# Shaping an antibody interface against a Paenibacillus PepSY domain-containing protein

The target is a PepSY domain-containing protein from Paenibacillus: MEKQAKISKEKSNALALEQVKGTVNQTELEDENGAIVYSVEITNNKKEVTEVKVDAVTGKIVKVEKADASDSDSNQAEDTETADE

The starting antibody Fv, with heavy (HC) and light (LC) chains each numbered sequentially: VH: EVQLQESGPGLVKPSETLSLTCTVSGFSLSSYSVSWVRQPPGKGLEWLGVMYPDGETDYNSVFKSRLTISKDNSKNQVSLKLSSVTAADTAVYYCARTLAGYGVFAYWGQGTLVTVSS VL: DIVLTQSPDSLAVSLGERATINCRASESLYDGLYDDLHWFQQKPGQPPKLLIYRASTRASGIPDRFSGSGSRTDFTLTISSLQAEDVAVYYCHQDLSYSDTFGGGTKVEIK

Here is the predicted structure of the unmutated complex.
């Protein structure tokens, strides 16, 4: 996957931070439906964790989603909220 | 669907403790902060405090000595207690959630009026 | 705490004319990338509704006649062509600090 990426991890973090306020916790390359993306995890000033999916070839923001996978009392919708306009 | 609903007694006697509950649905309290904001009749908005995903809190310094915010993740509830109330604490009380990825309040409950009266 | 001062306290504007509301912060709201200043609309008996966040970004579903501008300490909400449904109180809000604050509000009426 890394050899197919055209943007750096650092560039991906910078692009994600333009969408979501906070501090980057980690960034990992993933396969998202056949596309190679960086998954950038950001914690904001309200201690909320958001994942921003950045296309590793084009740098486009693919998805902005809530990082909530482990809470047993969660029955929330996992719909993407976008703040981009 | 994200929803927040405030509930509690509409009338509280002076010197007693105001106790409210915010019941949430469509999101997890382990993932989002919830803030309390109030509005005295005919006046502006006052931020009271926040319950963070990790269970910590921050309070408006004006209210800090009288204010406790707590939560129960399994019940989807955030609670507010304000002690030693006076008529000045008469207000509509709201709970609010942030817009995903931002600290701005995008989702609000309907609000509940609490009147402090003898 | 960061103090937000709105002006005017109220204004009356003819239908179809421009309304301009100002918010001044006691210190810069710049967080290193964005200005953390937000605008809300509130009608009687309703909770506040998010209009503009991060100084100039319209929230989803907000009409183009609403715009935000400014930076650092001086911010403006503009309604380019006032409509009847825009009669409300407008609040600015900051979340740069952990202690959120609101402006005192600006009541907009039809002249």

All structures and outcomes here are computed rather than measured, so real binding may differ.

## The CDR loops of both chains

Trial 1 makes the change LC Asp100Gln in CDR-L3. According to the prediction, this variant binds worse than the parent, meaning the best design so far. The change trades a negative charge for a neutral amide, but neither design is placed reliably on the target, so no contact explains the loss. The starting design remains the parent.

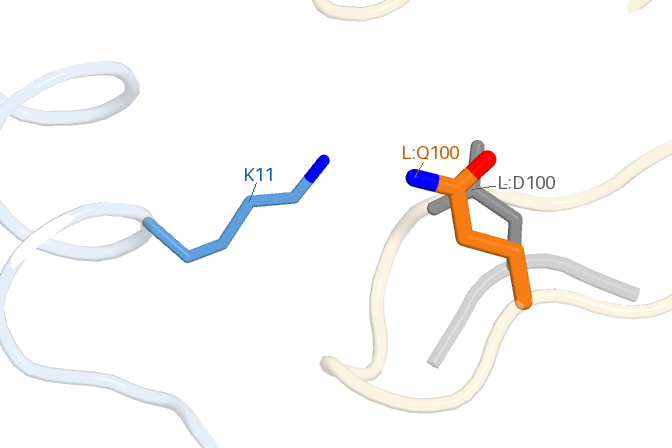
LC Asp100Gln near target Lys11, with the old binder laid onto the new pose, the old side chain gray, the new one orange and the target residue blue. Each close-up shows one of several predicted models, with close polar atoms joined by dashes; some don't hold up in repeat predictions, and the text doesn't count them.

Trial 2 pairs HC Leu99Ile in CDR-H3 with LC Leu33Phe in CDR-L1. If these changes were made, binding would be expected to suffer. Both keep a hydrophobic side chain while altering its shape. With the pose unsettled, neither can be singled out, and both are dropped.

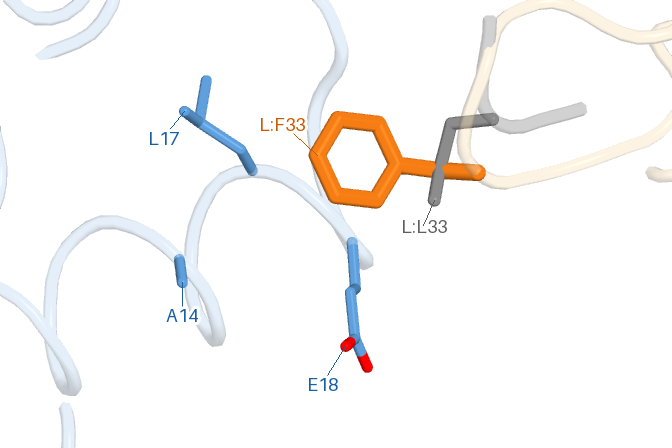
LC Leu33Phe with target Ala14, Leu17 and Glu18.

When trial 3 introduces HC Ser31Leu in CDR-H1, the modelled complex is about as tight as the parent's. A small hydroxyl side chain gives way to a larger hydrocarbon, still without a trustworthy pose. The serine stays.

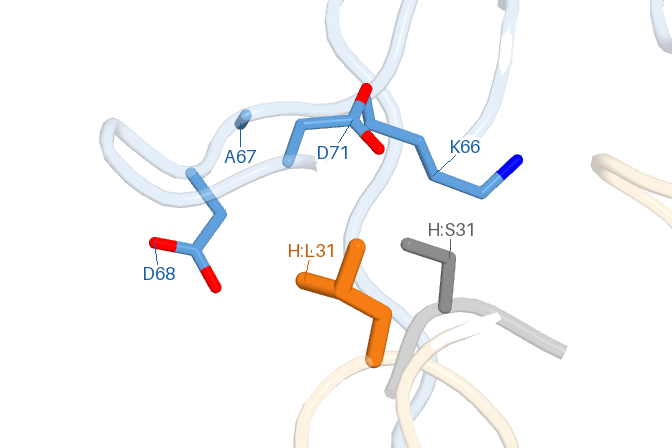
HC Ser31Leu with target Lys66, Ala67, Asp68 and Asp71.

Trial 4 combines HC Phe27Asn in CDR-H1 with LC Asp36Trp in CDR-L1, and the variant is predicted to bind worse. One change removes an aromatic ring, while the other replaces a carboxylate with a bulky indole. The placement is too uncertain to show which matters, and neither is kept.

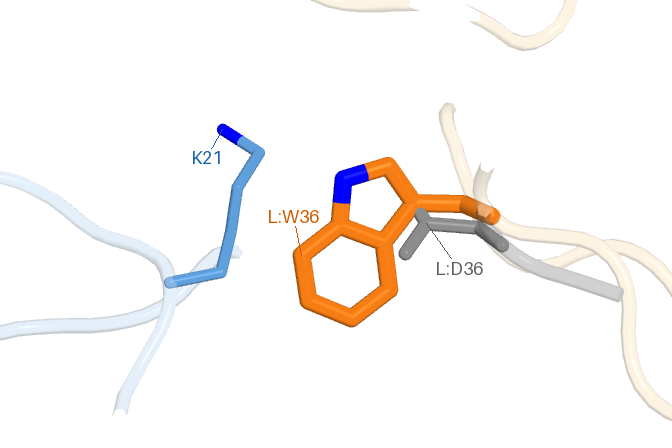
LC Asp36Trp with target Lys21.

Trial 5, HC Ser28Thr in CDR-H1, would be expected to leave binding essentially untouched. Threonine keeps the hydroxyl and adds only a methyl group. The pose remains unresolved, and the parent stands.

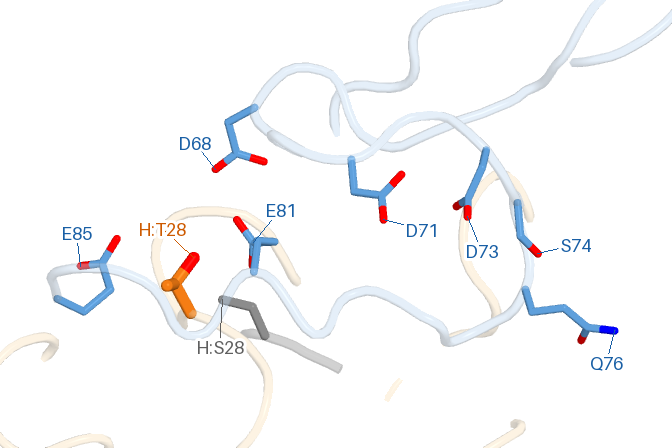
HC Ser28Thr with target residues including Asp68, Asp71, Asp73 and Glu81.

When trial 6 introduces HC Gly26Leu in CDR-H1 and LC Tyr98Ile in CDR-L3, predicted binding is much the same. Aliphatic residues replace a flexible glycine and an aromatic tyrosine, with no dependable contacts to interpret. Neither change is carried forward.

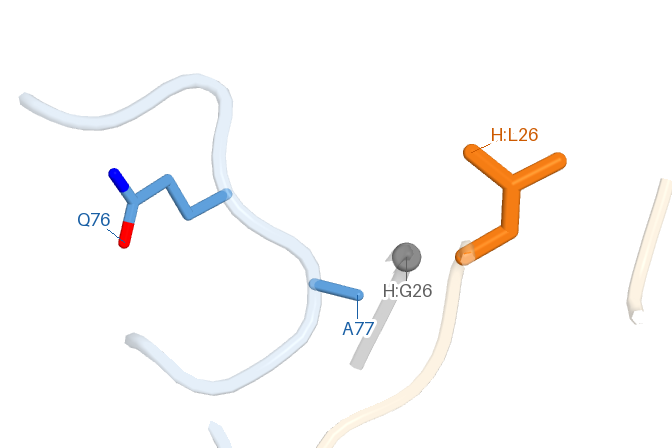
HC Gly26Leu with target Gln76 and Ala77.

## The HC loops and the target's strands

Trial 7 makes HC Gly101Phe in CDR-H3. According to the prediction, this variant binds better than the parent. The antibody now has a well-defined pose, with the new ring resting against target Val20, Thr50, Val64 and Glu81. The two valines and the threonine's methyl group offer a nonpolar surface that phenylalanine can cover and glycine cannot. That burial, perhaps helped by a less flexible loop, is a likely reason for the gain. This variant becomes the parent.

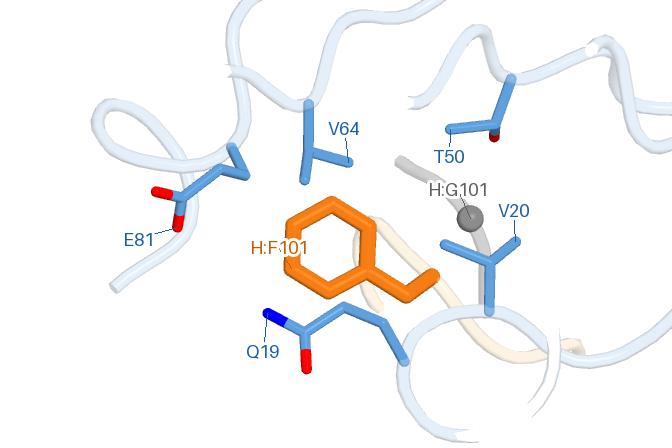
HC Gly101Phe with target Gln19, Val20, Thr50, Val64 and Glu81.

Trial 8 pairs HC Ser31Lys in CDR-H1 with HC Ala100Phe in CDR-H3. If both were made, binding would be expected to improve. HC Ser31 hydrogen bonds to the backbone of target Ala67, whereas the longer lysine lies along target Lys66, Ala67 and Asp68. HC Phe100 keeps the alanine's backbone hydrogen bond to target Lys66 and adds packing against target Val64, Glu65 and Lys66.

The ring plausibly suits this strand because even charged side chains have nonpolar stems to lean on. Either change could supply the gain, which comes despite LC Leu33 losing touch with target Leu17. Both enter the parent.

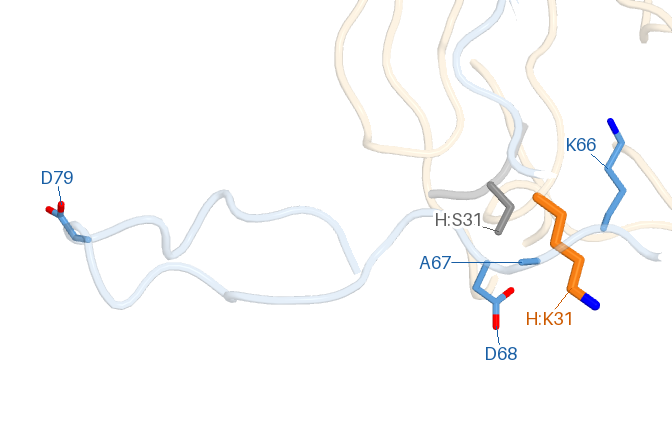
HC Ser31Lys with target Lys66, Ala67, Asp68 and Asp79.

When trial 9 introduces HC Gly55Val in CDR-H2 and HC Gly103Phe in CDR-H3, the modelled complex is far weaker. In the parent, HC Gly55 has no lasting contact with the target, and HC Gly103 just grazes target Asn44, Asn45 and Lys46. The variant loses its reliable pose. A ring may not fit so near the target, or either loop may need the backbone freedom of glycine. Both glycines stay.

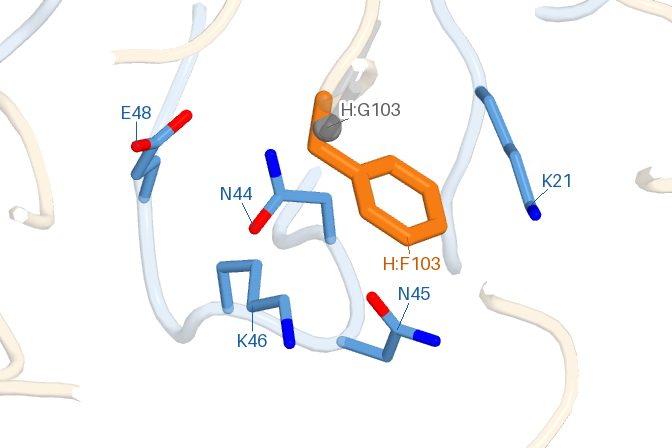
HC Gly103Phe with target Lys21, Asn44, Asn45, Lys46 and Glu48.

Trial 10 combines HC Ser33Gln in CDR-H1 with HC Phe100Met in CDR-H3, and the prediction is far worse binding. HC Ser33 hydrogen bonds to target Glu48 through both backbone and side chain, a close arrangement that the longer glutamine may be unable to reproduce. Methionine is hydrophobic but lacks the flat face that HC Phe100 offers target Val64, Glu65 and Lys66. The variant cannot be placed with confidence, so both explanations are tentative. The parent is unchanged.

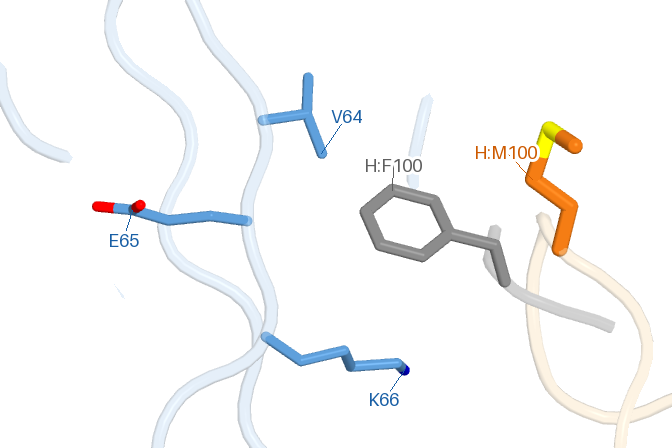
HC Phe100Met with target Val64, Glu65 and Lys66, the variant laid onto the parent's pose.

## Around target Lys66, Lys21 and Leu17

Trial 11 pairs HC Tyr32Phe in CDR-H1 with LC Arg54Glu in CDR-L2. Together they would be expected to improve binding. The ring at HC position 32 rests on target Lys66 with or without its hydroxyl. LC Arg54 has no stable partner on the target, but the glutamate packs against target Lys21 and forms a salt bridge with it. HC Phe101 also gains a backbone-to-backbone hydrogen bond with that lysine.

Turning a positive charge negative beside a lysine is an appealing explanation, although the trial does not separate the two changes. Both are carried forward.

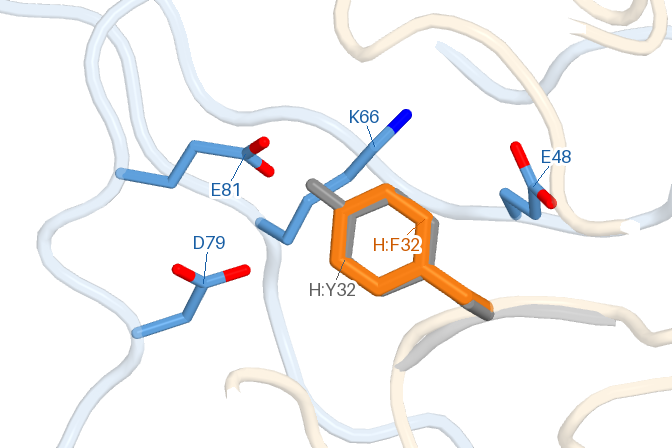
HC Tyr32Phe with target Glu48, Lys66, Asp79 and Glu81, the old binder laid onto the new pose.

When trial 12 introduces HC Ser30Asn and HC Phe32Asn in CDR-H1, the predicted complex is far weaker. HC position 30 keeps its backbone hydrogen bond with target Ala69 but loses its hydrogen bond and packing with target Asp68. HC Asn32 hydrogen bonds to target Lys66 in place of the ring's packing. Nearby, HC Phe100 loses its backbone hydrogen bond to that lysine, and HC Arg97 now has its positive charge close to it.

These costs appear to outweigh the new hydrogen bond and the added packing of HC Lys31 on target Ala67 and LC Leu33 on target Leu17. A new bond has to be weighed against what shifts around it. Neither change is kept.

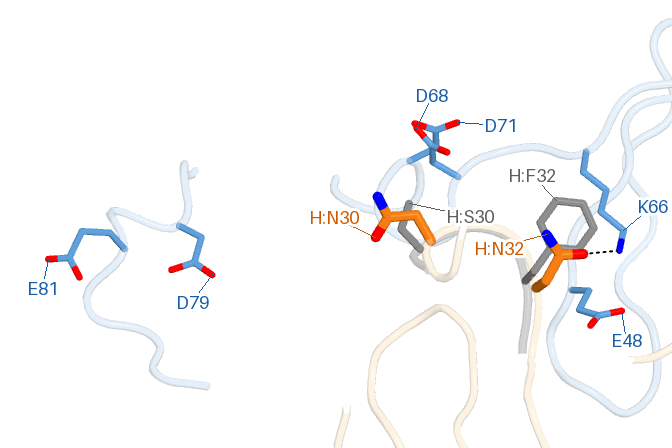
HC Ser30Asn and HC Phe32Asn with target residues including Glu48, Lys66 and Asp68.

Trial 13 combines HC Ala106Glu in CDR-H3 with LC Leu33Arg in CDR-L1. According to the prediction, the variant binds better than the parent. LC Leu33 only brushes Leu17 in the target's helix, while arginine packs against it and hydrogen bonds to its backbone. A long stem ending in hydrogen bond donors may suit a carbonyl near the end of a helix. HC position 106 makes no consistent target contact before or after, though an indirect contribution is possible. Both changes join the parent.

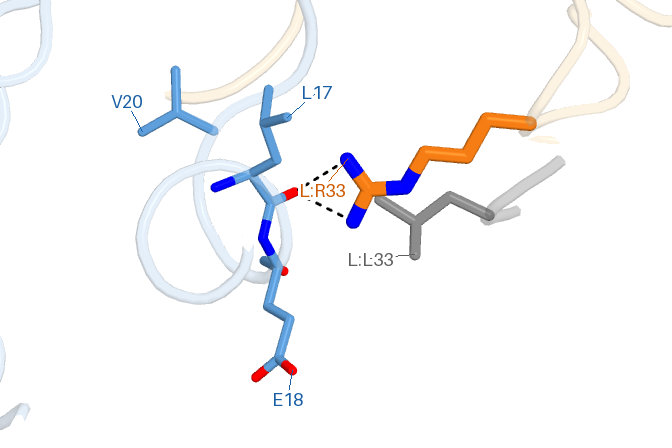
LC Leu33Arg with target Leu17, Glu18 and Val20.

## Around target Lys46 and Glu48

If LC Tyr98Thr in CDR-L3 were made, as in trial 14, binding would be expected to stay about the same. Neither residue engages the target steadily. Elsewhere, HC Pro53 gains packing against target Ala69, while target Lys46 loses its hydrogen bond with the HC Gly103 backbone and its salt bridge with LC Asp95. The contacts do not clearly explain why this exchange comes out even. The tyrosine stays.

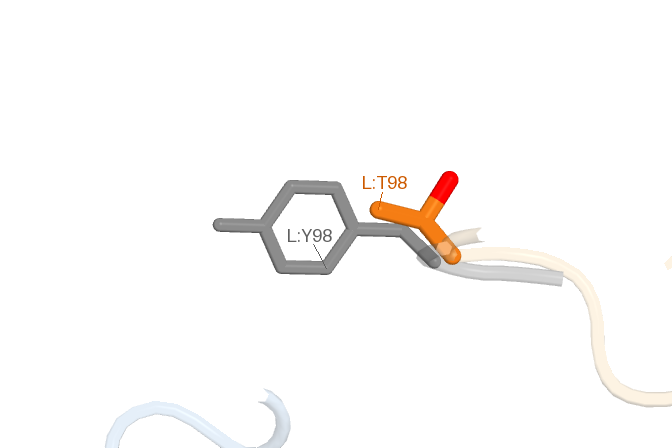
LC Tyr98Thr, the old binder laid onto the new pose, with no target residue near enough to draw.

When trial 15 introduces LC Asp100Lys in CDR-L3, the modelled complex is far weaker. The parent's aspartate forms a salt bridge with target Lys46, and the variant has no reliable pose. Lysine presumably turns attraction into repulsion. This fits trial 1, where neutral glutamine also lowers predicted binding, albeit in a design of uncertain placement. The aspartate is retained.

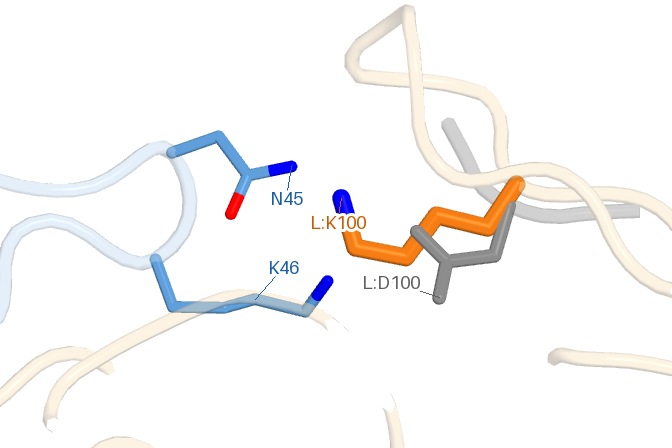
LC Asp100Lys with target Asn45 and Lys46, the variant laid onto the parent's pose.

Trial 16 pairs HC Thr98Ser in CDR-H3 with LC Asp31Ile in CDR-L1, and the variant is predicted to bind far worse. Serine preserves the threonine's hydrogen bond to target Glu48 but, a methyl group smaller, no longer packs against target Lys46 and Glu48. HC Ser33 also loses its packing on that glutamate. Isoleucine gives up LC Asp31's salt bridge with target Lys21 and finds no lasting contact.

Lost packing, lost charge pairing or both could be responsible, and a new hydrogen bond from LC Tyr34 to the backbone of target Leu17 apparently cannot compensate. Both changes are dropped.

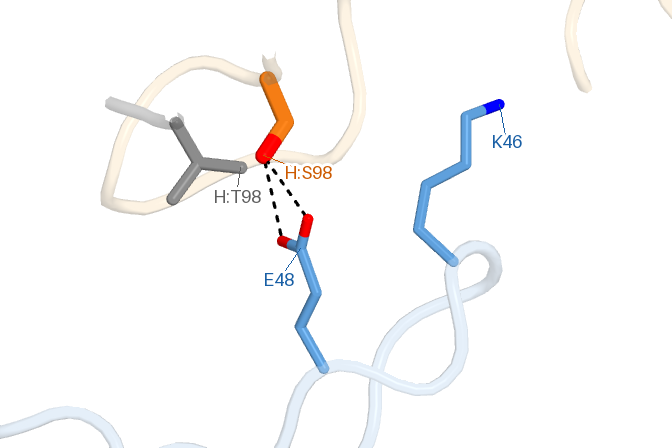
HC Thr98Ser with target Lys46 and Glu48.

Trial 17 combines HC Phe105Lys in CDR-H3 with LC Tyr98Arg in CDR-L3. If both were made, binding would be expected to suffer severely. HC Phe105 lies against target Lys46, LC Tyr98 has no regular target contact, and the variant has no dependable pose. Replacing a ring with a positive charge beside a lysine is a plausible cause. LC position 98 tolerates threonine in trial 14, but arginine adds another positive charge and may share the blame. The parent stands.

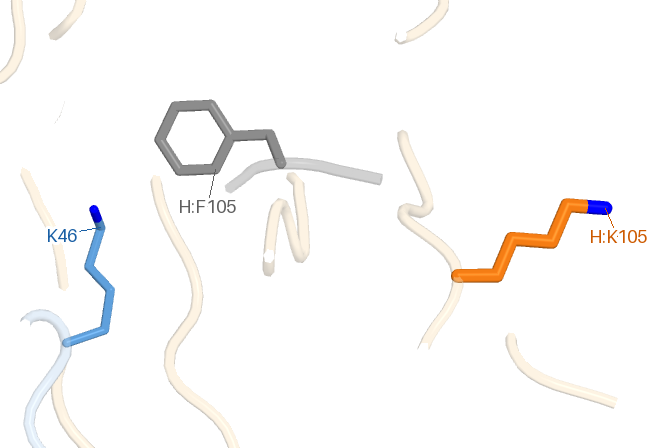
HC Phe105Lys with target Lys46, the variant laid onto the parent's pose.

## The whole interface

The best design overall comes from trial 13. It carries HC Ser31Lys, HC Tyr32Phe, HC Ala100Phe, HC Gly101Phe, HC Ala106Glu, LC Leu33Arg and LC Arg54Glu. Its interface is confidently modelled, and it is predicted to bind far better than the start.

Its sequence is: VH: EVQLQESGPGLVKPSETLSLTCTVSGFSLSKFSVSWVRQPPGKGLEWLGVMYPDGETDYNSVFKSRLTISKDNSKNQVSLKLSSVTAADTAVYYCARTLFFYGVFEYWGQGTLVTVSS VL: DIVLTQSPDSLAVSLGERATINCRASESLYDGRYDDLHWFQQKPGQPPKLLIYEASTRASGIPDRFSGSGSRTDFTLTISSLQAEDVAVYYCHQDLSYSDTFGGGTKVEIK

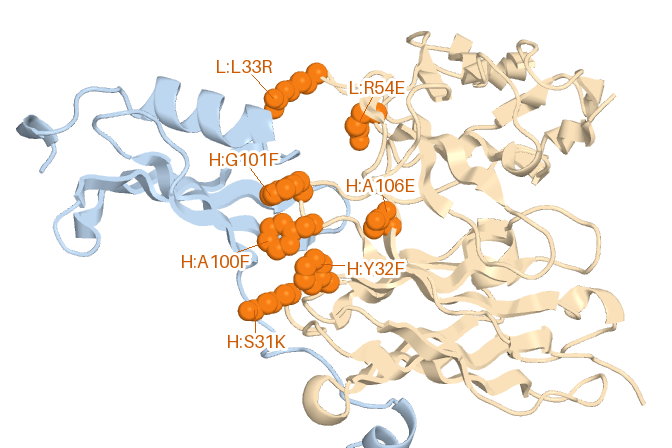
The whole final complex, with the target pale blue, the binder pale orange and the side chains that differ from the start as orange spheres.

The predictions favor aromatic rings over the surface formed by target Val20, Val64 and the stem of Lys66. HC Phe101 has the clearest support because it arrives alone, while HC Phe100 and HC Phe32 extend the packing along the strand. At the edges, the favored design has long side chains, with HC Lys31 beside target Asp68 and LC Arg33 reaching target Leu17, though each arrives with a second change.

They also favor acidic partners for two target lysines. Target Lys21 forms salt bridges with LC Asp31, LC Asp36 and LC Glu54, with HC Tyr102 and LC Tyr34 packed against it. Target Lys46 pairs with LC Asp95 and LC Asp100 and lies against HC Tyr52 and HC Phe105. The target's carboxylates appear to suit short hydroxyl side chains: HC Ser33 and HC Thr98 at target Glu48, and HC Ser30 at target Asp68.

The firmest predicted warning is against removing or reversing the charge of LC Asp100. Paired changes also suggest avoiding bulk at HC Gly103, amides in place of the contacting CDR-H1 serines, hydrophobic replacements for the acids around target Lys21, and any loss of the methyl group of HC Thr98 or the rings at HC positions 32, 100 and 105.